Substitutions in a nanobody against a phage VRR-NUC domain protein

The target is a VRR-NUC domain containing protein from an uncultured Caudovirales phage: MQYLEDREQIALFTWVRLMEKEYPLLQLIYHTPNGGFRDKRTAAKLRAMGVKPGVWDIFIPAPSPLWVEMKVGKNKLTLSQKKWKEDLEPYGYNFVTCYTWVEAARAIGLHLGIPEDKLPS

The starting nanobody, numbered sequentially along its chain: QVQLQESGGGLVQPGGSLRLSCAASGRTSGFFGMGWFRQAPGKGREFVASINLVDLSTDYTDSVKGRFTISRDNAKNTMYLQMNNLKPEDTATYYCARSSRYGPPGAPEGYDHWGQGTQVTVSS

Structure prediction before any mutation:
């Protein structure tokens, strides 16, 4: 399942790189690497440096904040991911869960004002 | 910022058809869904249909399934509601709306912008 999520996210950023010359706000989006295999010493260091559970995968800072989480199949938000969404939404942050790179590209593009006829479908 | 204008309402006999239009102008970014609601006198606004702009899926309230079809023309920035086999209980003011929430909700509270409404009257 992690392999399938990674494939969708790679496809999304392939699209981002193709489109960012024409739509420069795409140059500002980034992935927060919150997972992966880590030994105990590395994990403890990262926690000490401020890593927190449940931070969403992809952040779009402009024109207004949007967090995107990539999921596959029937995977749901974790409790910590839900808490981040609940705590930040009152302050104007937006959150979208997407199951394919096409959904994510459409969500980001609609958020950025990219004409819909330029978005994958 | 976005302006929504419904048209196409009117008086129709039971069994008849109408096509409502919702034209959008102004800023259209930041919306992930579109919907139709209706309000009969003395009642609250009731969900009719929605389209999710992210995954392009549609949803309908049970009483209109098979009779109503939501659609849109992206080039004209216009959403439509085709209403077939109309019944007296379909009589209401119909409103189009846009939602900034992913997975547009079935409740009016989830919609940020509304049109002014168009009257549909089904009467013999």
């Amino acid at each position: 399942m992690q392999y399938l999520e990674d494939r969708e996210q790679i496809a999304l950023f392939t699209w981002v790189r193709l489109m960012e010359k024409e739509y420069p706000l795409l140059q500002l989006i980034y992935h927060t690497p919150n997972g992966g295999f880590r030994d105990k010493r590395t994990a403890a260091k990262l926690r000490a440096m401020g890593v927190k559970p449940g931070v969403w995968d992809i952040f779009i800072p402009a024109p207004s904040p949007l967090w995107v989480e990539m999921k596959v199949g029937k995977n749901k938000l974790t409790l910590s991911q839900k808490k981040w969404k609940e705590d930040l939404e009152p302050y104007g942050y937006n959150f979208v869960t997407c199951y394919t790179w096409v959904e994510a590209a459409r969500a980001i593009g609609l958020h950025l004002g990219i004409p819909e006829d330029k978005l994958p479908s | 910022q976005v302006q929504l204008q419904e048209s196409g309402g009117g008086l129709v006999q039971p069994g008849g058809s109408l096509r409502l239009s919702c034209a959008a102008s102004g800023r259209t970014s930041g919306f992930f869904g579109m919907g139709w609601f209706r309000q009969a006198p003395g009642k609250g606004r009731e969900f009719v249909a929605s389209i999710n702009l992210v995954d392009l899926s549609t949803d309908y309230t049970d009483s209109v399934k098979g009779r109503f079809t939501i659609s849109r023309d992206n080039a004209k920035n216009t959403m439509y509601l085709q209403m077939n086999n109309l019944k007296p209980e379909d009589t209401a003011t119909y409103y189009c709306a846009r939602s900034s929430r992913y997975g547009p909700p079935g409740a009016p509270e989830g919609y940020d912008h509304w049109g002014q409404g168009t009257q549909v009257t089904v009467s013999s």

All structures and binding outcomes here are computed predictions, not measurements.

The first trial, M34L+A107L, comes out ahead of the starting nanobody in the prediction. Binder positions 34 in CDR1 and 107 in CDR3 make no lasting contact with the target before or after. Any benefit is presumably indirect, perhaps through loop support, and neither substitution can be credited alone. Both enter the template, the best design so far.

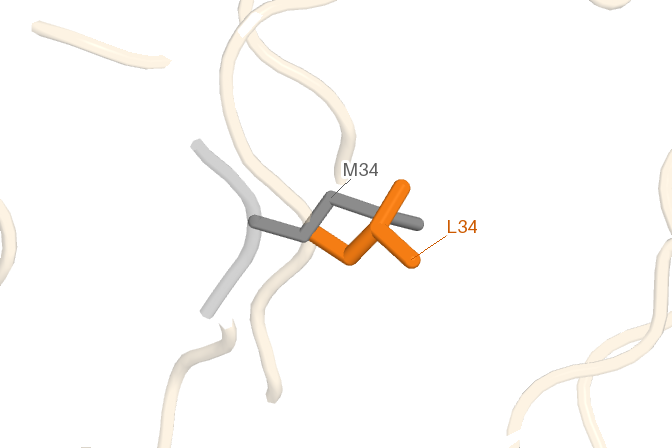
M34L, with the old side chain gray and the new one orange; target residues, blue in these close-ups, are too distant to be drawn. Throughout, dashed lines are the polar contacts of just the one model drawn; only those that persist from model to model count as bonds in the text.

F31L, in CDR1, falls far behind the template in the prediction. Phe31 only grazes the target's Leu110, as does its replacement. Elsewhere, binder Ser29 loses contact with target Gly113, while binder Asn74 gains contact with target Glu116. The aromatic ring may matter more for shaping CDR1 than for touching the target.

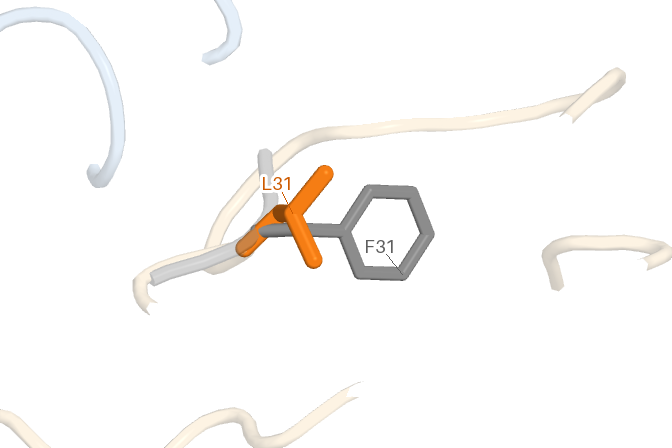
F31L, with no target residue near enough to be drawn.

With L53S+Y102F, the prediction puts the design far behind. In the template, the backbone of CDR2's Leu53 hydrogen-bonds to target Arg106, and CDR3's Tyr102 rests against target Val96. The variant cannot be placed reliably on the target, so there are no new contacts to interpret, and either substitution could be responsible.

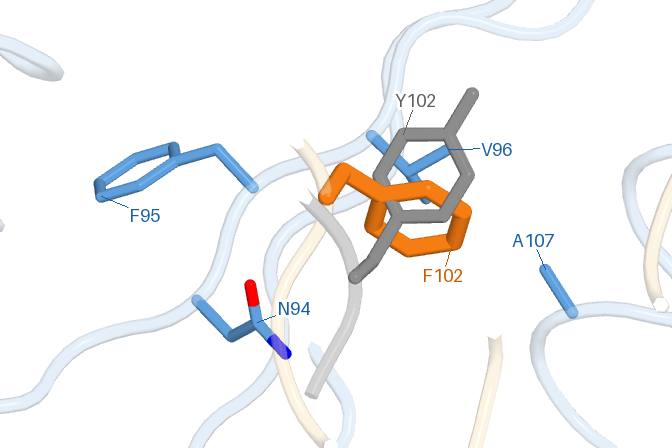
Y102F beside target Asn94, Phe95, Val96 and Ala107.

S29G comes out behind in the prediction. Ser29 in CDR1 sits against the target's loop residue Gly113, whereas the new glycine only brushes Gly113 and Leu110. Removing the side chain probably costs a close fit and makes the loop more flexible.

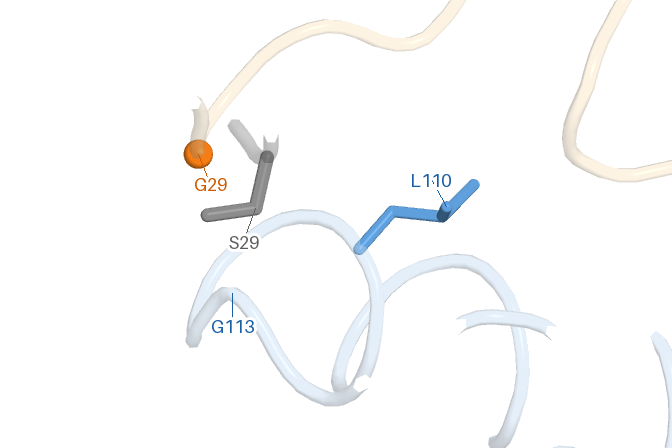
S29G near target Leu110 and Gly113, with the old binder laid onto the new pose.

D55S moves ahead in the prediction. Asp55 in CDR2 lies against the target's helical Glu103, bringing negative charges together. Serine hardly touches that glutamate, so relief of repulsion plausibly outweighs the lost contact. Ser55 joins the template.

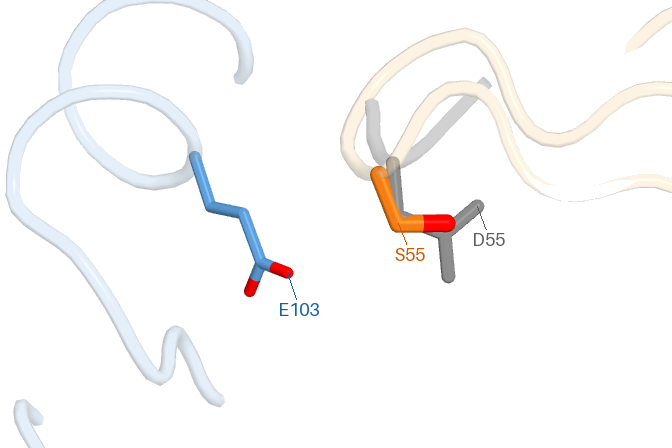
D55S beside target Glu103.

Next door, V54E lands far behind in the prediction. The binder's Val54 nestles against target Glu103 and Ala107, and with glutamate there, no dependable pose emerges. A likely reason is that a longer, charged side chain suits neither the snug nonpolar contact with alanine nor the acidic neighbor.

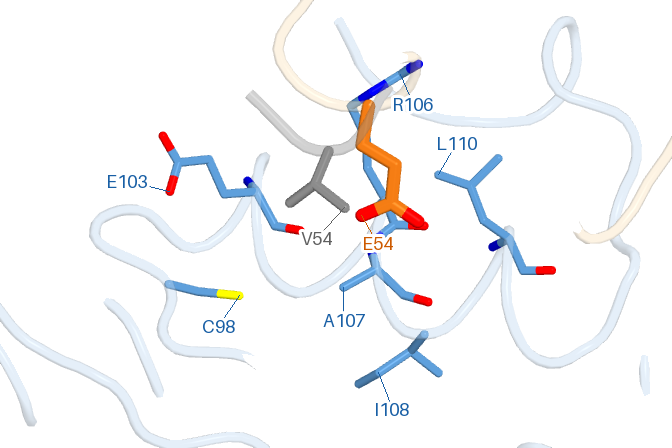
V54E laid onto the earlier design's pose, near target Glu103, Arg106, Ala107 and Leu110.

The prediction also leaves L56D far behind. Leu56 in CDR2 lies along target Arg106 and Ser121. Aspartate might seem a natural partner for arginine, but it gives up those contacts and ends up near the target's Glu116, which probably repels it. A backbone hydrogen bond gained between binder Gly30 and target Leu110 does not compensate.

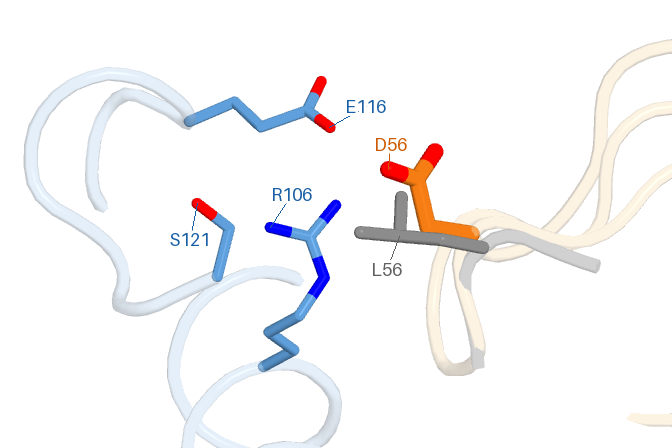
L56D with target Arg106, Glu116 and Ser121.

Y102S comes out ahead in the prediction. The binder's Tyr102 touches Val96 on a target strand and hydrogen-bonds through its backbone to Asn94. Serine keeps the Val96 contact, while the bond to Asn94 now comes from the backbone of binder Ser100. The bond between binder Gly30 and target Leu110 also appears. The smaller side chain may let CDR3 settle more comfortably against the strand, and Ser102 is carried forward.

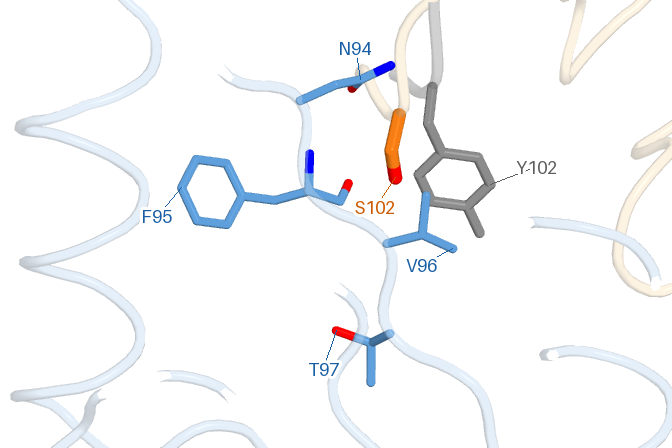
Y102S beside target Asn94, Phe95, Val96 and Thr97.

L56R+S102Y slips behind in the prediction. The binder's Arg56 keeps leucine's contact with target Arg106 and reaches Ser121, but places positive charges side by side. Tyr102 still touches target Val96 and regains its backbone bond to Asn94. Since restoring tyrosine undoes the previous gain, the setback cannot be pinned on the arginine.

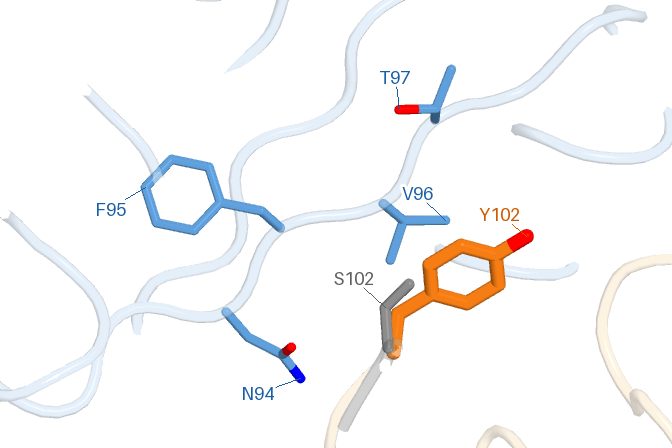
S102Y beside target Asn94, Phe95, Val96 and Thr97.

L56G drops far behind in the prediction. Without a side chain, binder position 56 no longer leans on target Arg106 or holds any other contact, and binder Ser29 comes away from target Gly113. Lost packing and a looser CDR2 could both contribute.

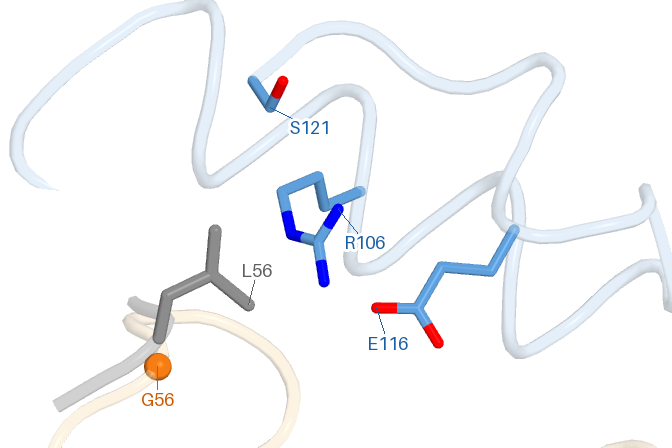
L56G with target Arg106, Glu116 and Ser121.

For L53Q, the predicted result is again far behind the template. Glutamine preserves the hydrogen bond from the binder's backbone to target Arg106, so the contacts do not explain the drop. Leucine's nonpolar, branched shape may support the loops in a way that a polar amide cannot.

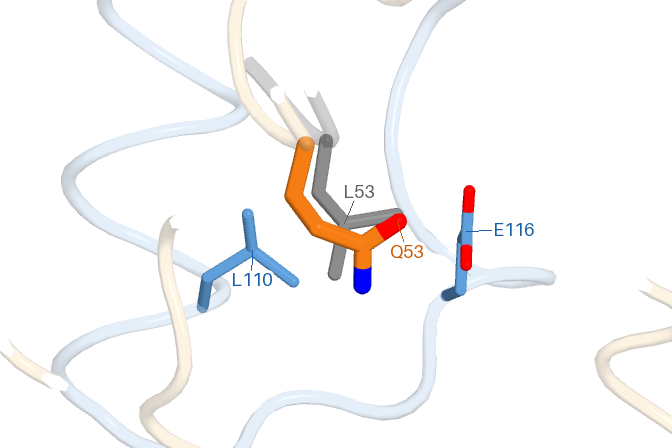
L53Q near target Leu110 and Glu116.

L56A finishes far behind in the prediction. Alanine, like glycine, loses the binder's contact with target Arg106 at this position and finds no other. Because alanine does not give the backbone glycine's freedom, missing side-chain bulk looks like the shared cause.

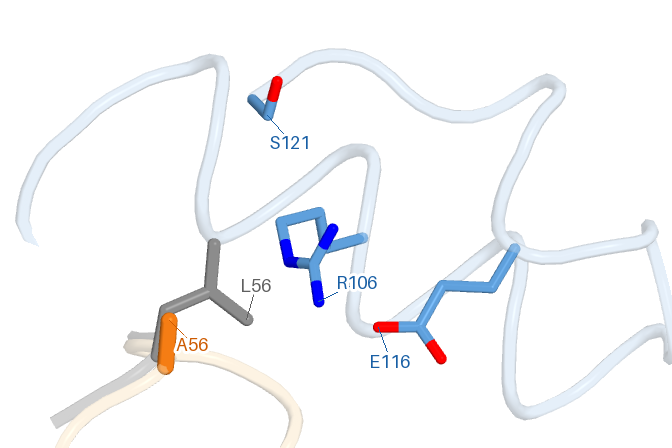
L56A with target Arg106, Glu116 and Ser121.

The pair F31Y+L53M comes out behind in the prediction. Binder Tyr31 skims target Leu110 as phenylalanine does, and Met53 retains the backbone bond to target Arg106. Binder Ser29, however, loses target Gly113. Even these conservative substitutions may shift CDR1, though their effects cannot be separated.

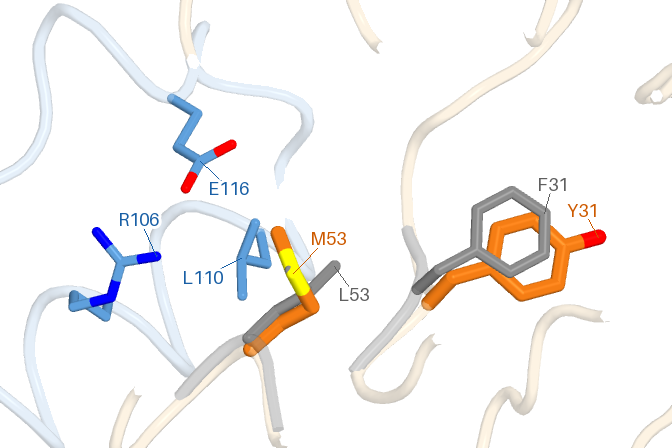
F31Y+L53M near target Arg106, Leu110 and Glu116.

In the prediction, L56F ends up behind. The binder's new ring maintains contact with target Arg106 and adds Ser121, yet touching more brings no advantage. It costs less than glycine or alanine, which suggests that nonpolar bulk helps here and that leucine's shape fits better.

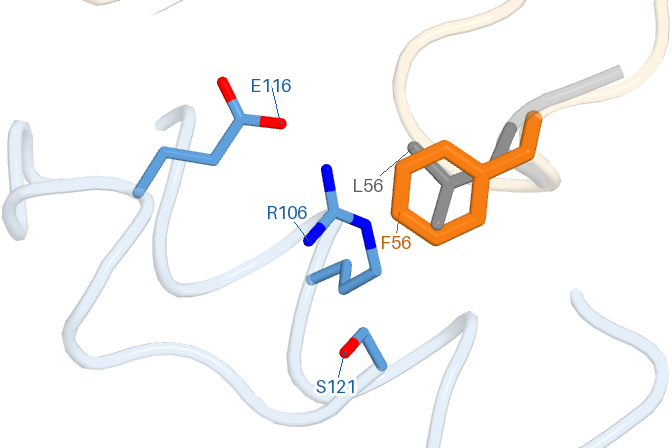
L56F with target Arg106, Glu116 and Ser121.

L56D, now tried on the template carrying Ser102, comes out far behind in the prediction. Once more, the binder's aspartate trades contact with target Arg106 for a place near the like-charged Glu116. A new hydrogen bond from binder Arg101 to the backbone of target Tyr93 fails to offset this, so the penalty appears to be local to position 56.

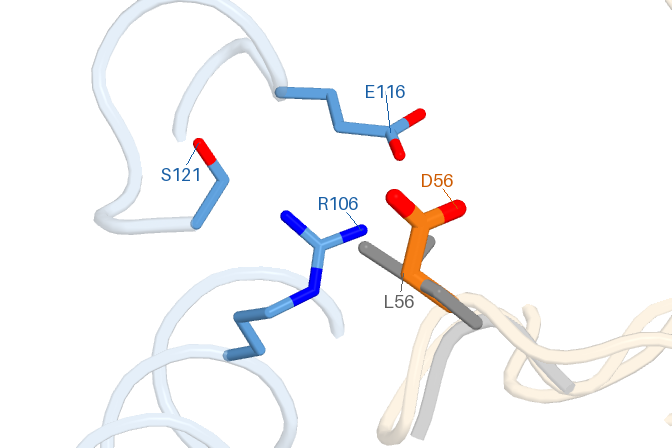
L56D on the later template, with target Arg106, Glu116 and Ser121.

F31M+L53F trails far behind in the prediction. Binder Met31 still just brushes target Leu110, and Phe53 keeps the backbone bond to target Arg106, but contacts change elsewhere. The binder gains hydrogen bonds from Arg101 to target His111 and from Ser102 to target Glu89. Meanwhile its Ser29, Ser100 and Ser102 lose target Gly113, Asn94 and Val96, respectively. This suggests a less favorable seating of CDR1 and CDR3, for which neither substitution can be singled out.

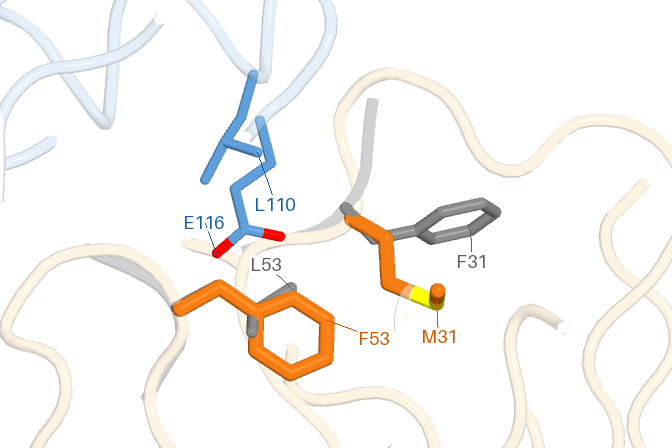
F31M+L53F near target Leu110 and Glu116.

The best design overall carries M34L+D55S+Y102S+A107L. It comes out far ahead of the starting nanobody in the prediction, with a confidently modelled interface: QVQLQESGGGLVQPGGSLRLSCAASGRTSGFFGLGWFRQAPGKGREFVASINLVSLSTDYTDSVKGRFTISRDNAKNTMYLQMNNLKPEDTATYYCARSSRSGPPGLPEGYDHWGQGTQVTVSS

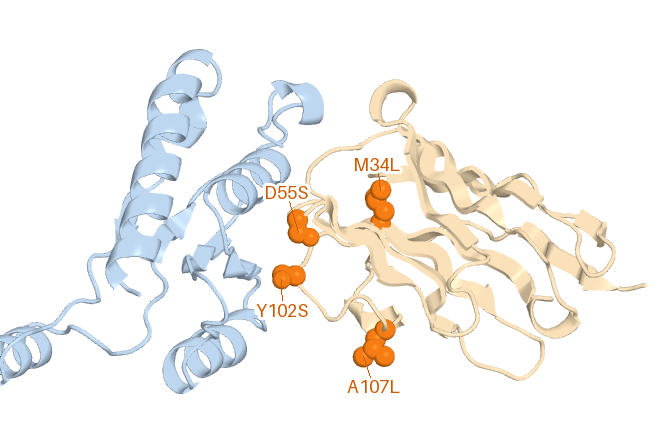
The whole final complex, with the target pale blue, the binder pale orange and the side chains that differ from the start as orange spheres.

The predictions favor a binder that covers the target's helix from Glu103 to His111 and the neighboring strand with closely fitting, mostly uncharged residues. Binder Phe32, never varied, sits against target Leu66, Val96, Ala107, Leu110 and His111. Beside it, binder Gly30 makes a backbone hydrogen bond with target Leu110, and Ser29 fits target Gly113 better than glycine does. In the framework, the untested Arg72 forms a salt bridge with target Glu116 despite lying near Arg106, and Asn74 also touches that glutamate.

In CDR2, the favored pattern is a compact nonpolar valine at 54 against target Glu103 and Ala107, a neutral serine at 55, and leucine at 56 along target Arg106. In CDR3, a small serine at 102 suffices against target Val96, with the backbone of Ser100 bonding to target Asn94. Binder Phe31 and Leu53 are worth keeping, although their side chains make little direct contact, as are Leu34 and Leu107, which were tested only together.

The predictions argue against acidic side chains at binder positions 54 to 56, close to target Glu103 and Glu116, against shrinking Leu56, and against assuming that an added contact makes a better design.